The target is a cupin domain-containing protein from Halobacteria.

Target sequence: MERVSFDDAETYEPEEGWRRVALAGDDDVSLEYFEKPPGHSSPMHDHENGQVCLVLDGELTVHTESEARPEEAPRSERRSREQSERLERYDSVWLDPWEAHRVENESEESATGLDIFVPGRPFDFWTDRE

Starting binder sequence: GVELDASLSPSEKVDILRKEAVRLLDQGKEEEAREVMERGLSILIAALDSEYSEEEKRRIRKFKQLASIVLGPEKRDLIKLIR

Predicted complex (target, then binder):
């Protein structure tokens, strides 16, 4: 068992006001807390990790974009799909590995939540320390 | 650009480039950070046949995590080639 204290945890801020706190986890799964300021949107990105995003306070809109559909879909339906889902307090979403996504706080209040990555992501990927 | 010692391993080179990209992002120099990350991606692509220790694999995972964010979906297929 390895406890992580929120107050002592590694933090990073990819953009001003967008704060991330690296919580418990390992190579199999990792947890990050985030705070996203009013009006902020992350860039559209993807990664090999599958991801759960869960809202603790406020609201978020998750935007996804896919060039291909699951193989069970007819070939004529394998085109870009643009989707948006609004998440309110305690709502969650699963994002597939390599699914391009962008998370936006369209509100005038800060939003907070949790991101869970599977497999886990190294907490120090966003540091310049030796 | 960042000078890289020719004697460094691919994993050491990309770890240095990742750290430089973070510094550039902290300075708001997104275009320069992209160029640094693209350079690191090219190093790993050139070394696809390499076998890596667990320590080296961790450096590469950190690089891939940042590259996925900085370079975006257009580089996804190249990033996927890297183990």
């Amino acid at each position: 068992m390895e406890r992580v204290s929120f107050d002592d945890a590694e933090t990073y801020e990819p953009e001003e006001g967008w704060r991330r706190v690296a919580l418990a986890g390992d190579d199999d799964v990792s947890l990050e807390y985030f705070e996203k300021p009013p009006g902020h949107s992350s860039p559209m990105h993807d990664h090999e990790n599958g991801q759960v995003c869960l809202v603790l306070d406020g609201e978020l809109t998750v935007h996804t974009e896919s060039e291909a559909r699951p193989e069970e879909a007819p070939r004529s339906e394998r085109r870009s799909r643009e989707q948006s889902e609004r998440l309110e307090r305690y709502d969650s979403v699963w994002l597939d590995p390599w699914e391009a996504h962008r998370v936006e706080n369209e509100s005038e209040e800060s939003a907070t939540g949790l991101d869970i990555f599977v497999p886990g992501r190294p907490f120090d990927f966003w540091t310049d320390r030796e | 650009g960042v000078e890289l010692d020719a004697s460094l391993s691919p994993s050491e080179k990309v770890d240095i480039l990742r750290k430089e990209a973070v510094r550039l992002l902290d300075q708001g120099k997104e275009e320069e950070a992209r160029e640094v990350m693209e350079r690191g991606l090219s190093i790993l692509i050139a070394a696809l046949d390499s076998e890596y220790s667990e320590e080296e694999k961790r450096r590469i995972r950190k690089f891939k995590q940042l590259a996925s964010i900085v370079l975006g979906p257009e580089k996804r297929d190249l990033i996927k080639l890297i183990r």

All structures and effects on binding here are computed rather than measured, and reflect a prediction model's judgement of the interface.

## Variant 1

The first variant is K19→R/K62→I/R76→K. In the starting binder, K19 forms a salt bridge with target E130, K62 with target D124, and R76 with target D46. R76 also hydrogen-bonds to the backbone of target W98.

Predicted affinity falls, and the starting design remains the running best. The variant cannot be placed reliably on the target. Losing the charge at position 62 is a plausible cost, but the three effects cannot be separated.

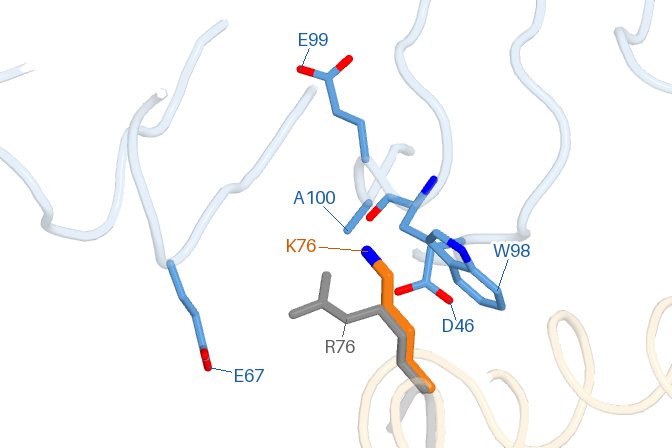
R76→K overlaid on the earlier pose, with the old side chain gray, the new one orange, and target residues, including D46 and W98, blue. In every panel, a dashed line is a polar contact in that particular model; the text counts only contacts that most of the models share.

## Variant 2

K19→R is now made alone. The lysine, on binder helix 1, lies against target D128 and pairs with E130.

Predicted affinity rises, and R19 is carried forward. The arginine packs along target D128, R129 and E130, although the salt bridge is gone. Elsewhere, binder L25 leaves target W126 and binder R76 loses its backbone hydrogen bond. The broad guanidinium group may cover this largely acidic stretch better than lysine does.

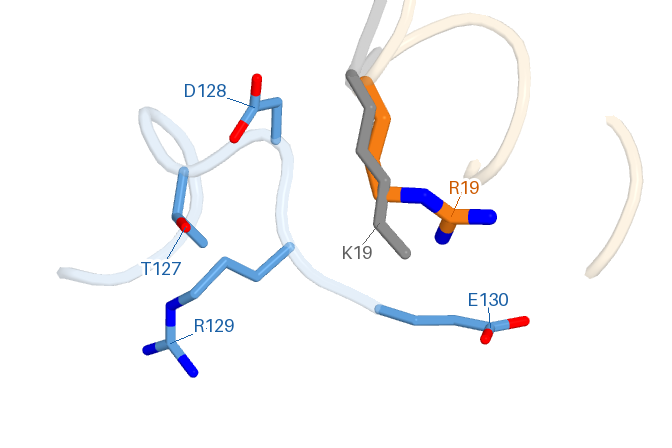
K19→R beside target D128, R129 and E130.

## Variant 3

R61→M/L66→N/R76→F alters helices 3 and 4. Binder R61 pairs with target D27, L66 rests on target F125 and W126, and R76 engages target D46 and W98.

The combination is predicted to be severely damaging and is discarded. No dependable bound arrangement emerges, perhaps because two salt bridges are removed while a polar amide is set against aromatic rings.

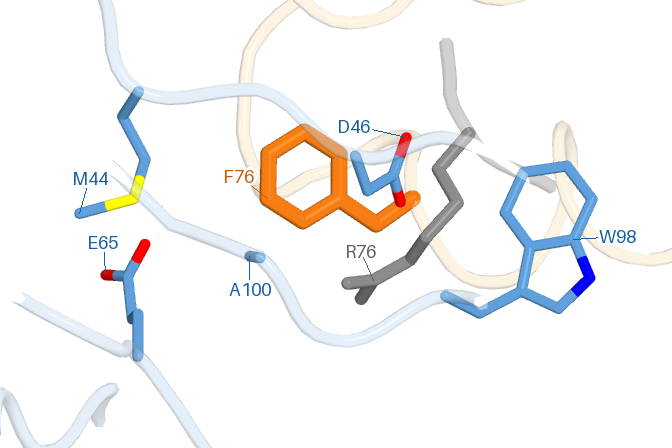
R76→F near target M44, D46 and W98.

## Variant 4

In R19→Q/V22→L/K80→W, the outgoing R19 lies along target D128 to E130, V22 against target W126 to D128, and K80 against target W98.

Predicted affinity falls steeply, leaving the running best unchanged. The new contacts are uncertain. Larger side chains at 22 and 80 could crowd the target, and glutamine gives up a positive charge beside acidic residues.

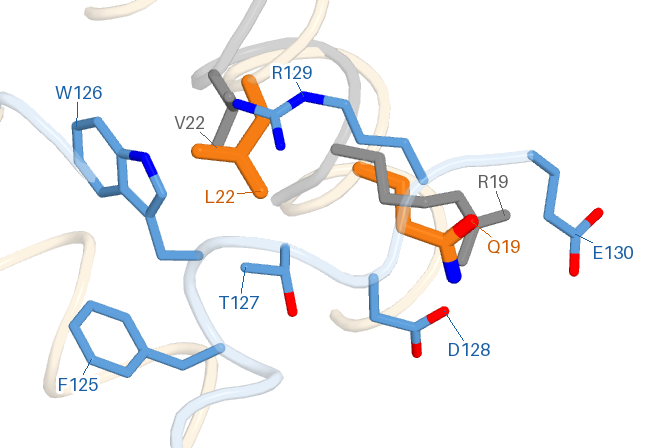
V22→L and R19→Q along target residues F125 to E130.

## Variant 5

Next comes R58→Q/R76→K/K80→L. Binder R58 forms a salt bridge with target D124 and R76 another with target D46, while both R76 and K80 touch target W98.

The fall in predicted affinity is large, and nothing is retained. With no trustworthy model of the complex, one can only suggest that reduced positive charge suits this acidic surface poorly.

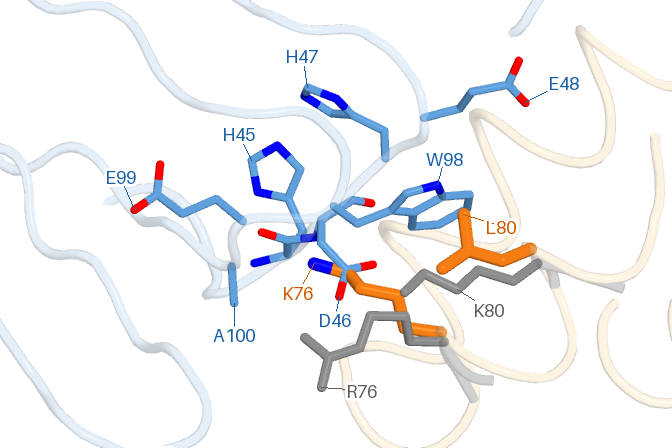
R76→K and K80→L overlaid on the earlier pose, near target D46 and W98.

## Variant 6

R18→T replaces a helix 1 arginine that hydrogen-bonds to the target backbone at D124, F125 and T127 and leans on F125.

This single substitution is predicted to be highly damaging, so R18 stays. The binder no longer finds a well-defined position. Threonine is probably too short to stand in for arginine, which can donate hydrogen bonds to several carbonyls of a loop at once.

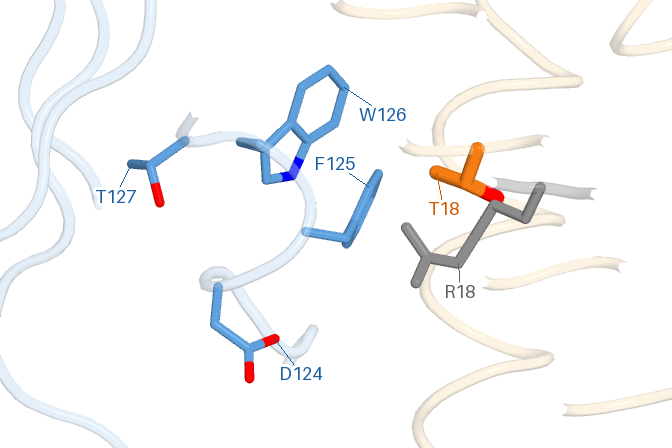
R18→T facing target D124, F125, W126 and T127.

## Variant 7

I69→M changes a helix 3 residue that sits against target H45, F125 and W126.

The substitution is predicted to be tolerated, with no clear gain, and the running best keeps isoleucine. Methionine holds target H45 and F125 but not W126, and binder P73 loses touch with H45. Either nonpolar side chain seems adequate among these rings.

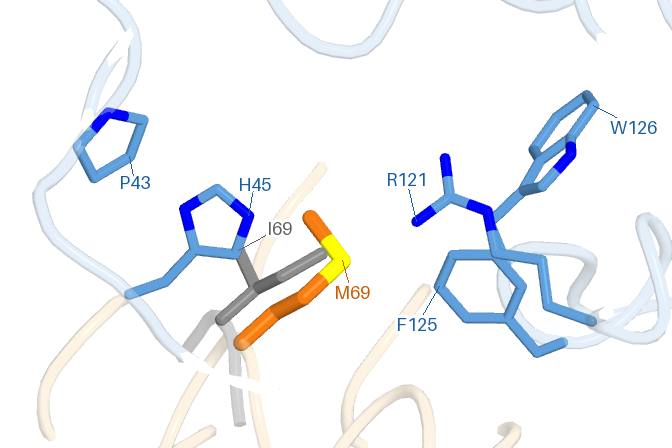
I69→M among target H45, F125 and W126.

## Variant 8

R18→F/V22→K/K62→R involves three residues facing one target loop. R18 bonds to its backbone, V22 touches target W126 to D128, and K62 lies over target P122 and F125 while pairing with D124.

Predicted affinity falls sharply, and the variant is set aside without a credible binding geometry. Phenylalanine cannot supply the arginine's hydrogen bonds, which may be explanation enough, though the other substitutions could contribute.

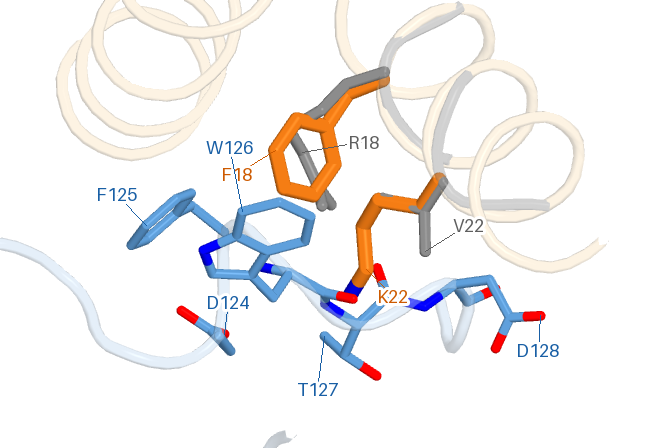
R18→F and V22→K overlaid on the earlier pose, beside target D124 to D128.

## Variant 9

In R58→Y/I69→M/L78→E, the outgoing R58 pairs with target D124, and I69 meets target H45, F125 and W126. L78, on helix 4, has no persistent partner on the target.

Predicted affinity rises greatly, and all three substitutions join R19 in the running best. Y58 packs against target P122 and D124 and hydrogen-bonds to D124. M69 reaches target P14 and W18 as well as F125 and W126, while E78 makes no lasting contact. Binder L25 regains target W126, and binder R18 loses its bond to target D124.

Tyrosine may help by offering a ring to the proline while keeping a polar link to the aspartate. Methionine alone made little difference, so the gain appears to need at least one of its companions, but no single substitution can be credited.

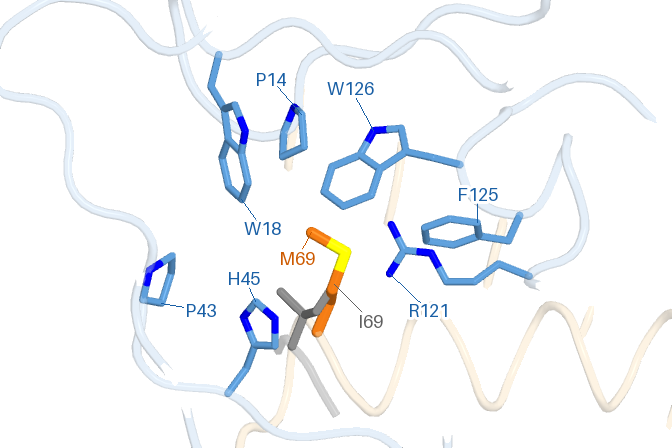
I69→M with target P14, W18, F125 and W126.

## Variant 10

E3→K/R19→K/Y58→R combines a loop substitution with two reversions. Binder E3 has no regular target contact, R19 runs along target D128 to E130, and Y58 engages target P122 and D124.

The set is predicted to be strongly damaging and is not kept. K3 stays clear of the target, and K19 and R58 restore the salt bridges to target E130 and D124. Binder P73 and R76 lose packing with target M44 and D46, respectively. The result suggests that these ion pairs are worth less than the contacts they replace.

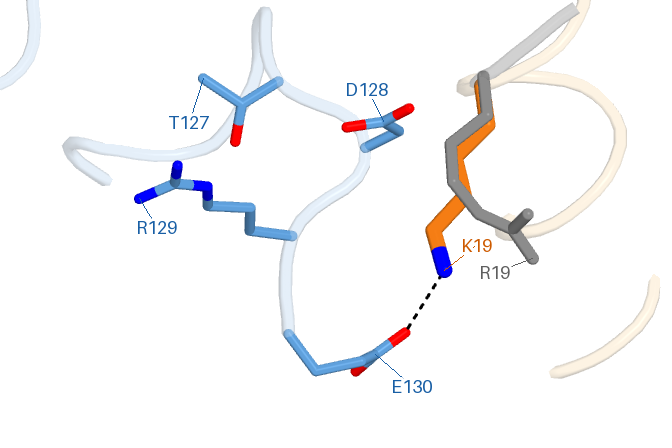
R19→K beside target T127 to E130.

## Variant 11

R18→I/V22→H/R76→N acts on helices 1 and 4. Binder R18 now bonds to the backbone of target F125 and T127, V22 adjoins target W126 to D128, and R76 contacts target D46 and W98.

Predicted affinity falls far below that of the running best, and the mode of binding is unresolved. Neither isoleucine nor asparagine has arginine's reach or charge, so two polar anchors are probably lost together.

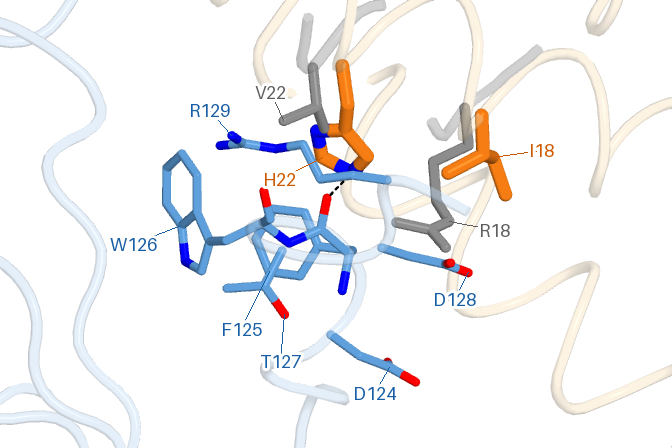
V22→H and R18→I alongside target D124 to R129.

## Variant 12

Q27→K adds a positive charge on helix 1, where the binder's glutamine makes no consistent contact with the target.

Predicted affinity is essentially unchanged, and the substitution is not adopted. Lysine finds no steady partner either, which suggests that extra positive charge does little unless it is placed against a target group.

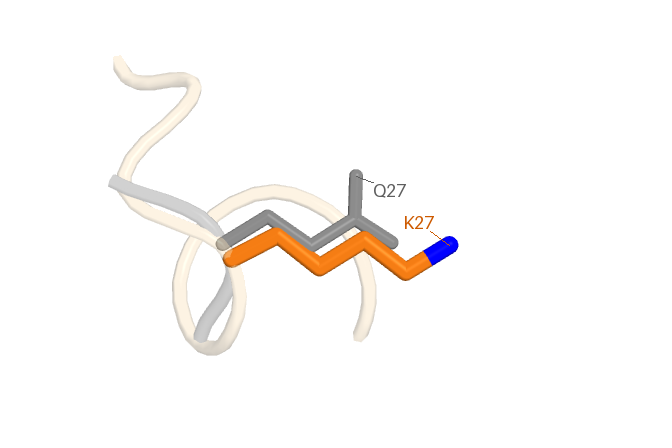
Q27→K on the binder, with no target residue near enough to draw.

## Variant 13

R19→K is made on its own, replacing the arginine that lies across target D128, R129 and E130.

The reversion is predicted to be damaging, and R19 is retained. Lysine touches target D128 and recovers the salt bridge with E130, but misses R129. This mirrors variant 2 and supports the inference that broader contact matters more here than the single ion pair.

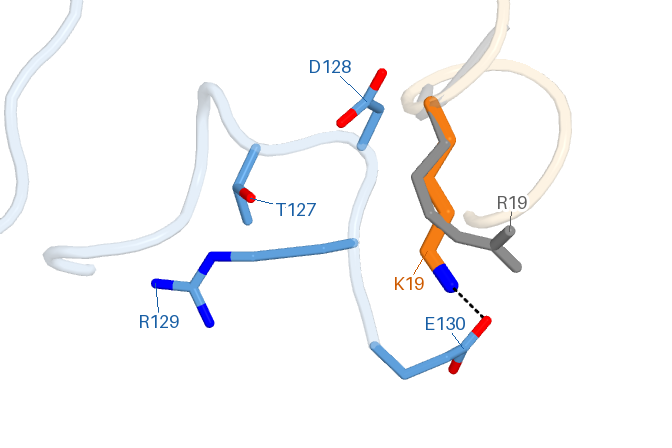
R19→K next to target D128, R129 and E130.

## Variant 14

R19→N/P73→L/K80→S replaces the arginine along target D128 to E130, a loop proline resting on target M44, H45 and D46, and the lysine against target W98.

Predicted affinity falls heavily, so the running best stands. The modelled placement is too uncertain to read contacts from. The shorter side chains at 19 and 80 may not reach their partners, and removing proline may loosen the turn before helix 4.

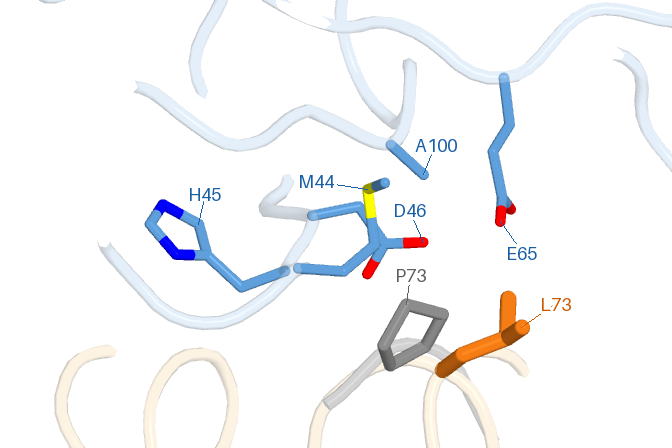
P73→L overlaid on the earlier pose, near target M44, H45 and D46.

## Variant 15

R61→L exchanges a helix 3 arginine that forms a salt bridge with target D27 and touches target P122.

The substitution is predicted to be very damaging and is dropped. Leucine keeps the P122 contact but cannot pair with D27. Other contacts shift: binder L25 and L66 leave target W126, and binder M69 trades target P14 for P43. New contacts from binder Q65 and S68 evidently do not compensate. The salt bridge may both attract the target and keep the helix seated.

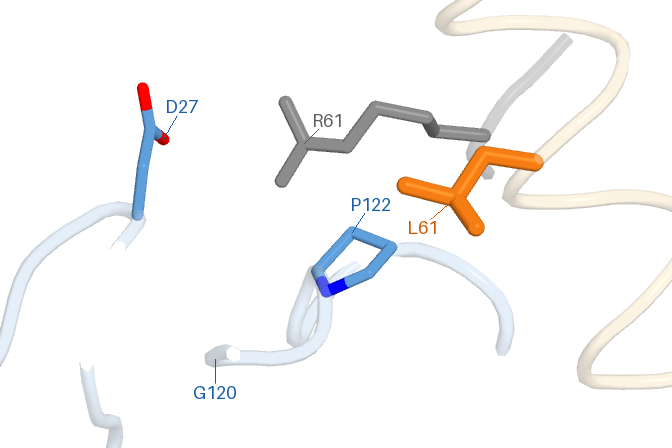
R61→L with target D27, G120 and P122.

## Variant 16

In R18→M/Y58→Q/L66→I, the original R18 bonds to the target backbone at F125 and T127, Y58 meets target P122 and D124, and L66 lies on target F125 and W126.

A large fall in predicted affinity rules this variant out, and no convincing complex is modelled. Methionine's side chain donates no hydrogen bonds and glutamine lacks tyrosine's ring; either loss could matter, as could the altered branching at 66.

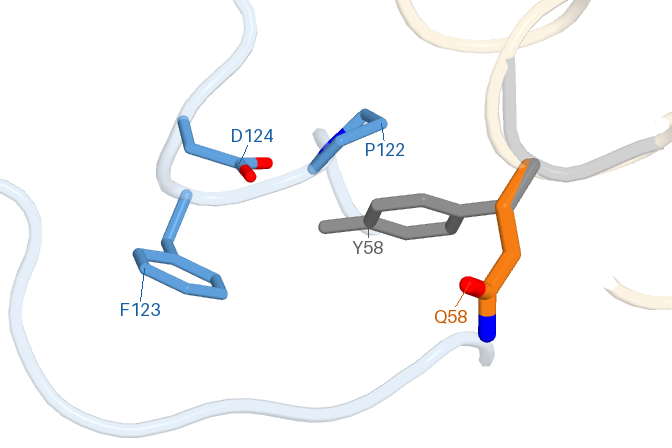
Y58→Q overlaid on the earlier pose, beside target P122, F123 and D124.

## Variant 17

A47→S/Y58→R/K62→R changes a helix 2 alanine with no stable target contact and two residues that touch target P122. Y58 also hydrogen-bonds to target D124, and K62 forms a salt bridge with it.

Predicted affinity falls a long way, and none of the three is kept. Neither S47 nor R58 holds a contact. R62 preserves the salt bridge but leaves target P122, and binder M69 loses target P14. Uncovering P122 is a likely cost, consistent with variant 10.

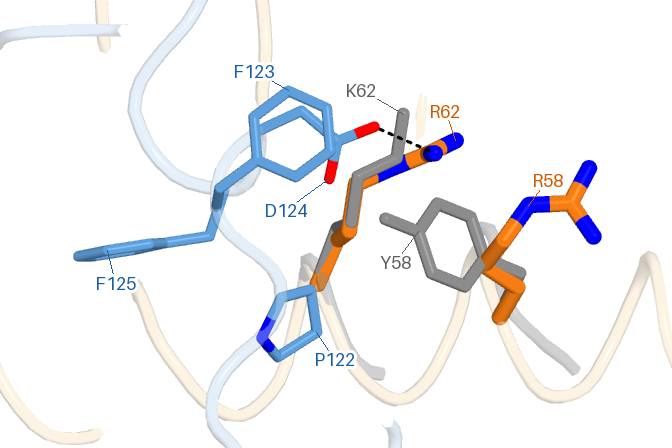
K62→R and Y58→R near target P122, D124 and F125.

## Variant 18

R61→A/K64→N/R76→M replaces three basic binder residues, which pair with target D27, E48 and D46, respectively.

Together the substitutions are predicted to be severely damaging, and the running best is unchanged. A61 only grazes target P122, N64 has no regular partner, and M76 touches target D46 without a salt bridge or the W98 contact. Lost charge pairing is the likely cause, but since replacing R61 alone is already costly, the shares of 64 and 76 are unknown.

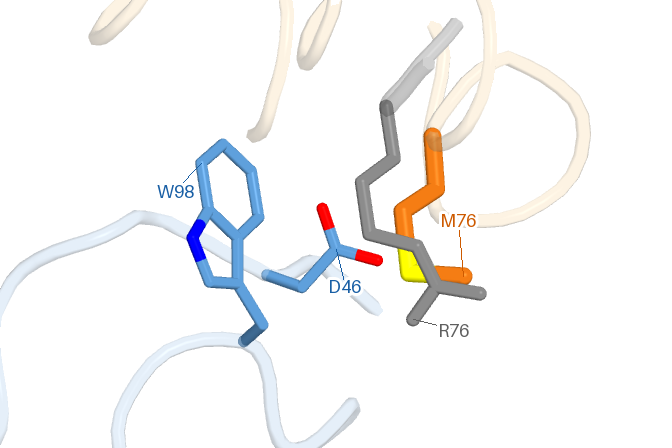
R76→M beside target D46 and W98.

## Variant 19

In R19→Y/R61→N/R76→V, the outgoing R19 lines target D128 to E130, R61 engages target D27 and P122, and R76 meets target D46 and W98.

Predicted affinity falls steeply, and the variant, which has no reliable position on the target, is rejected. Neutral residues at three acidic patches probably remove much of the charge complementarity.

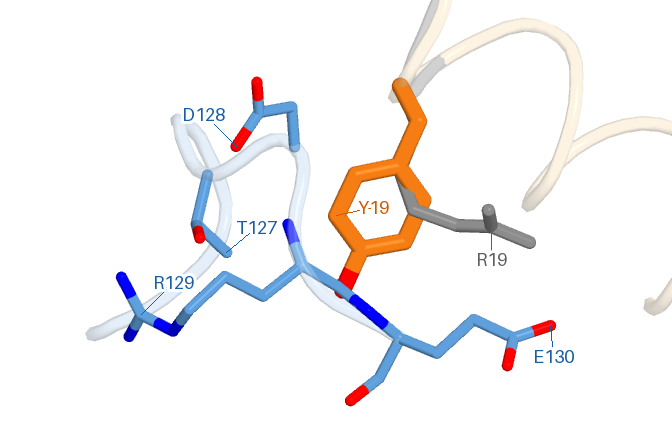
R19→Y overlaid on the earlier pose, along target T127 to E130.

## What the predictions favor

The best design overall is variant 9, which carries K19→R/R58→Y/I69→M/L78→E and has far higher predicted affinity than the starting binder.

Final binder sequence: GVELDASLSPSEKVDILRREAVRLLDQGKEEEAREVMERGLSILIAALDSEYSEEEKYRIRKFKQLASMVLGPEKRDEIKLIR

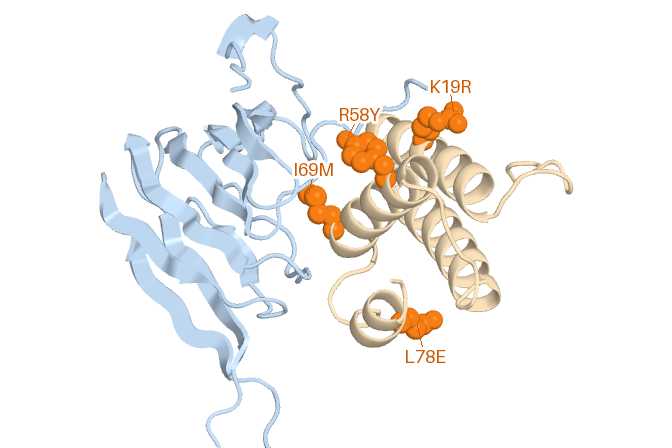
The whole final complex, with the target pale blue, the binder pale orange and the side chains that differ from the start as orange spheres.

The predictions favor a binder that grips the target loop from P122 to E130. On helix 1, this calls for arginine at 18 to hydrogen-bond to the loop's backbone, and arginine rather than lysine at 19. On helix 3, it calls for arginine at 61 to pair with target D27 next to P122. Single substitutions support each of these choices.

Other preferences rest mainly on modelled contacts and combined substitutions. Tyrosine at 58 and lysine at 62 cover target P122 and bind D124. Nonpolar side chains at 22, 25, 66 and 69 meet the aromatic patch of target F125 and W126, with methionine at 69 tolerated alone and present in the best combination. Along the target's M44 to N49 loop, binder P73 supplies packing, Q65 hydrogen-bonds to N49, and K64 and R76 pair with E48 and D46. Binder R76, I79 and K80 lie against target W98.

The predictions argue against removing the hydrogen-bond donors at 18, neutralizing the basic residues that face the target's carboxylates without supplying another interaction, and adding charge away from the interface in the hope of a gain. Salt bridges are best judged site by site: the one at 61 appears important, whereas at 19 and 58 the favored design exchanges them for broader packing.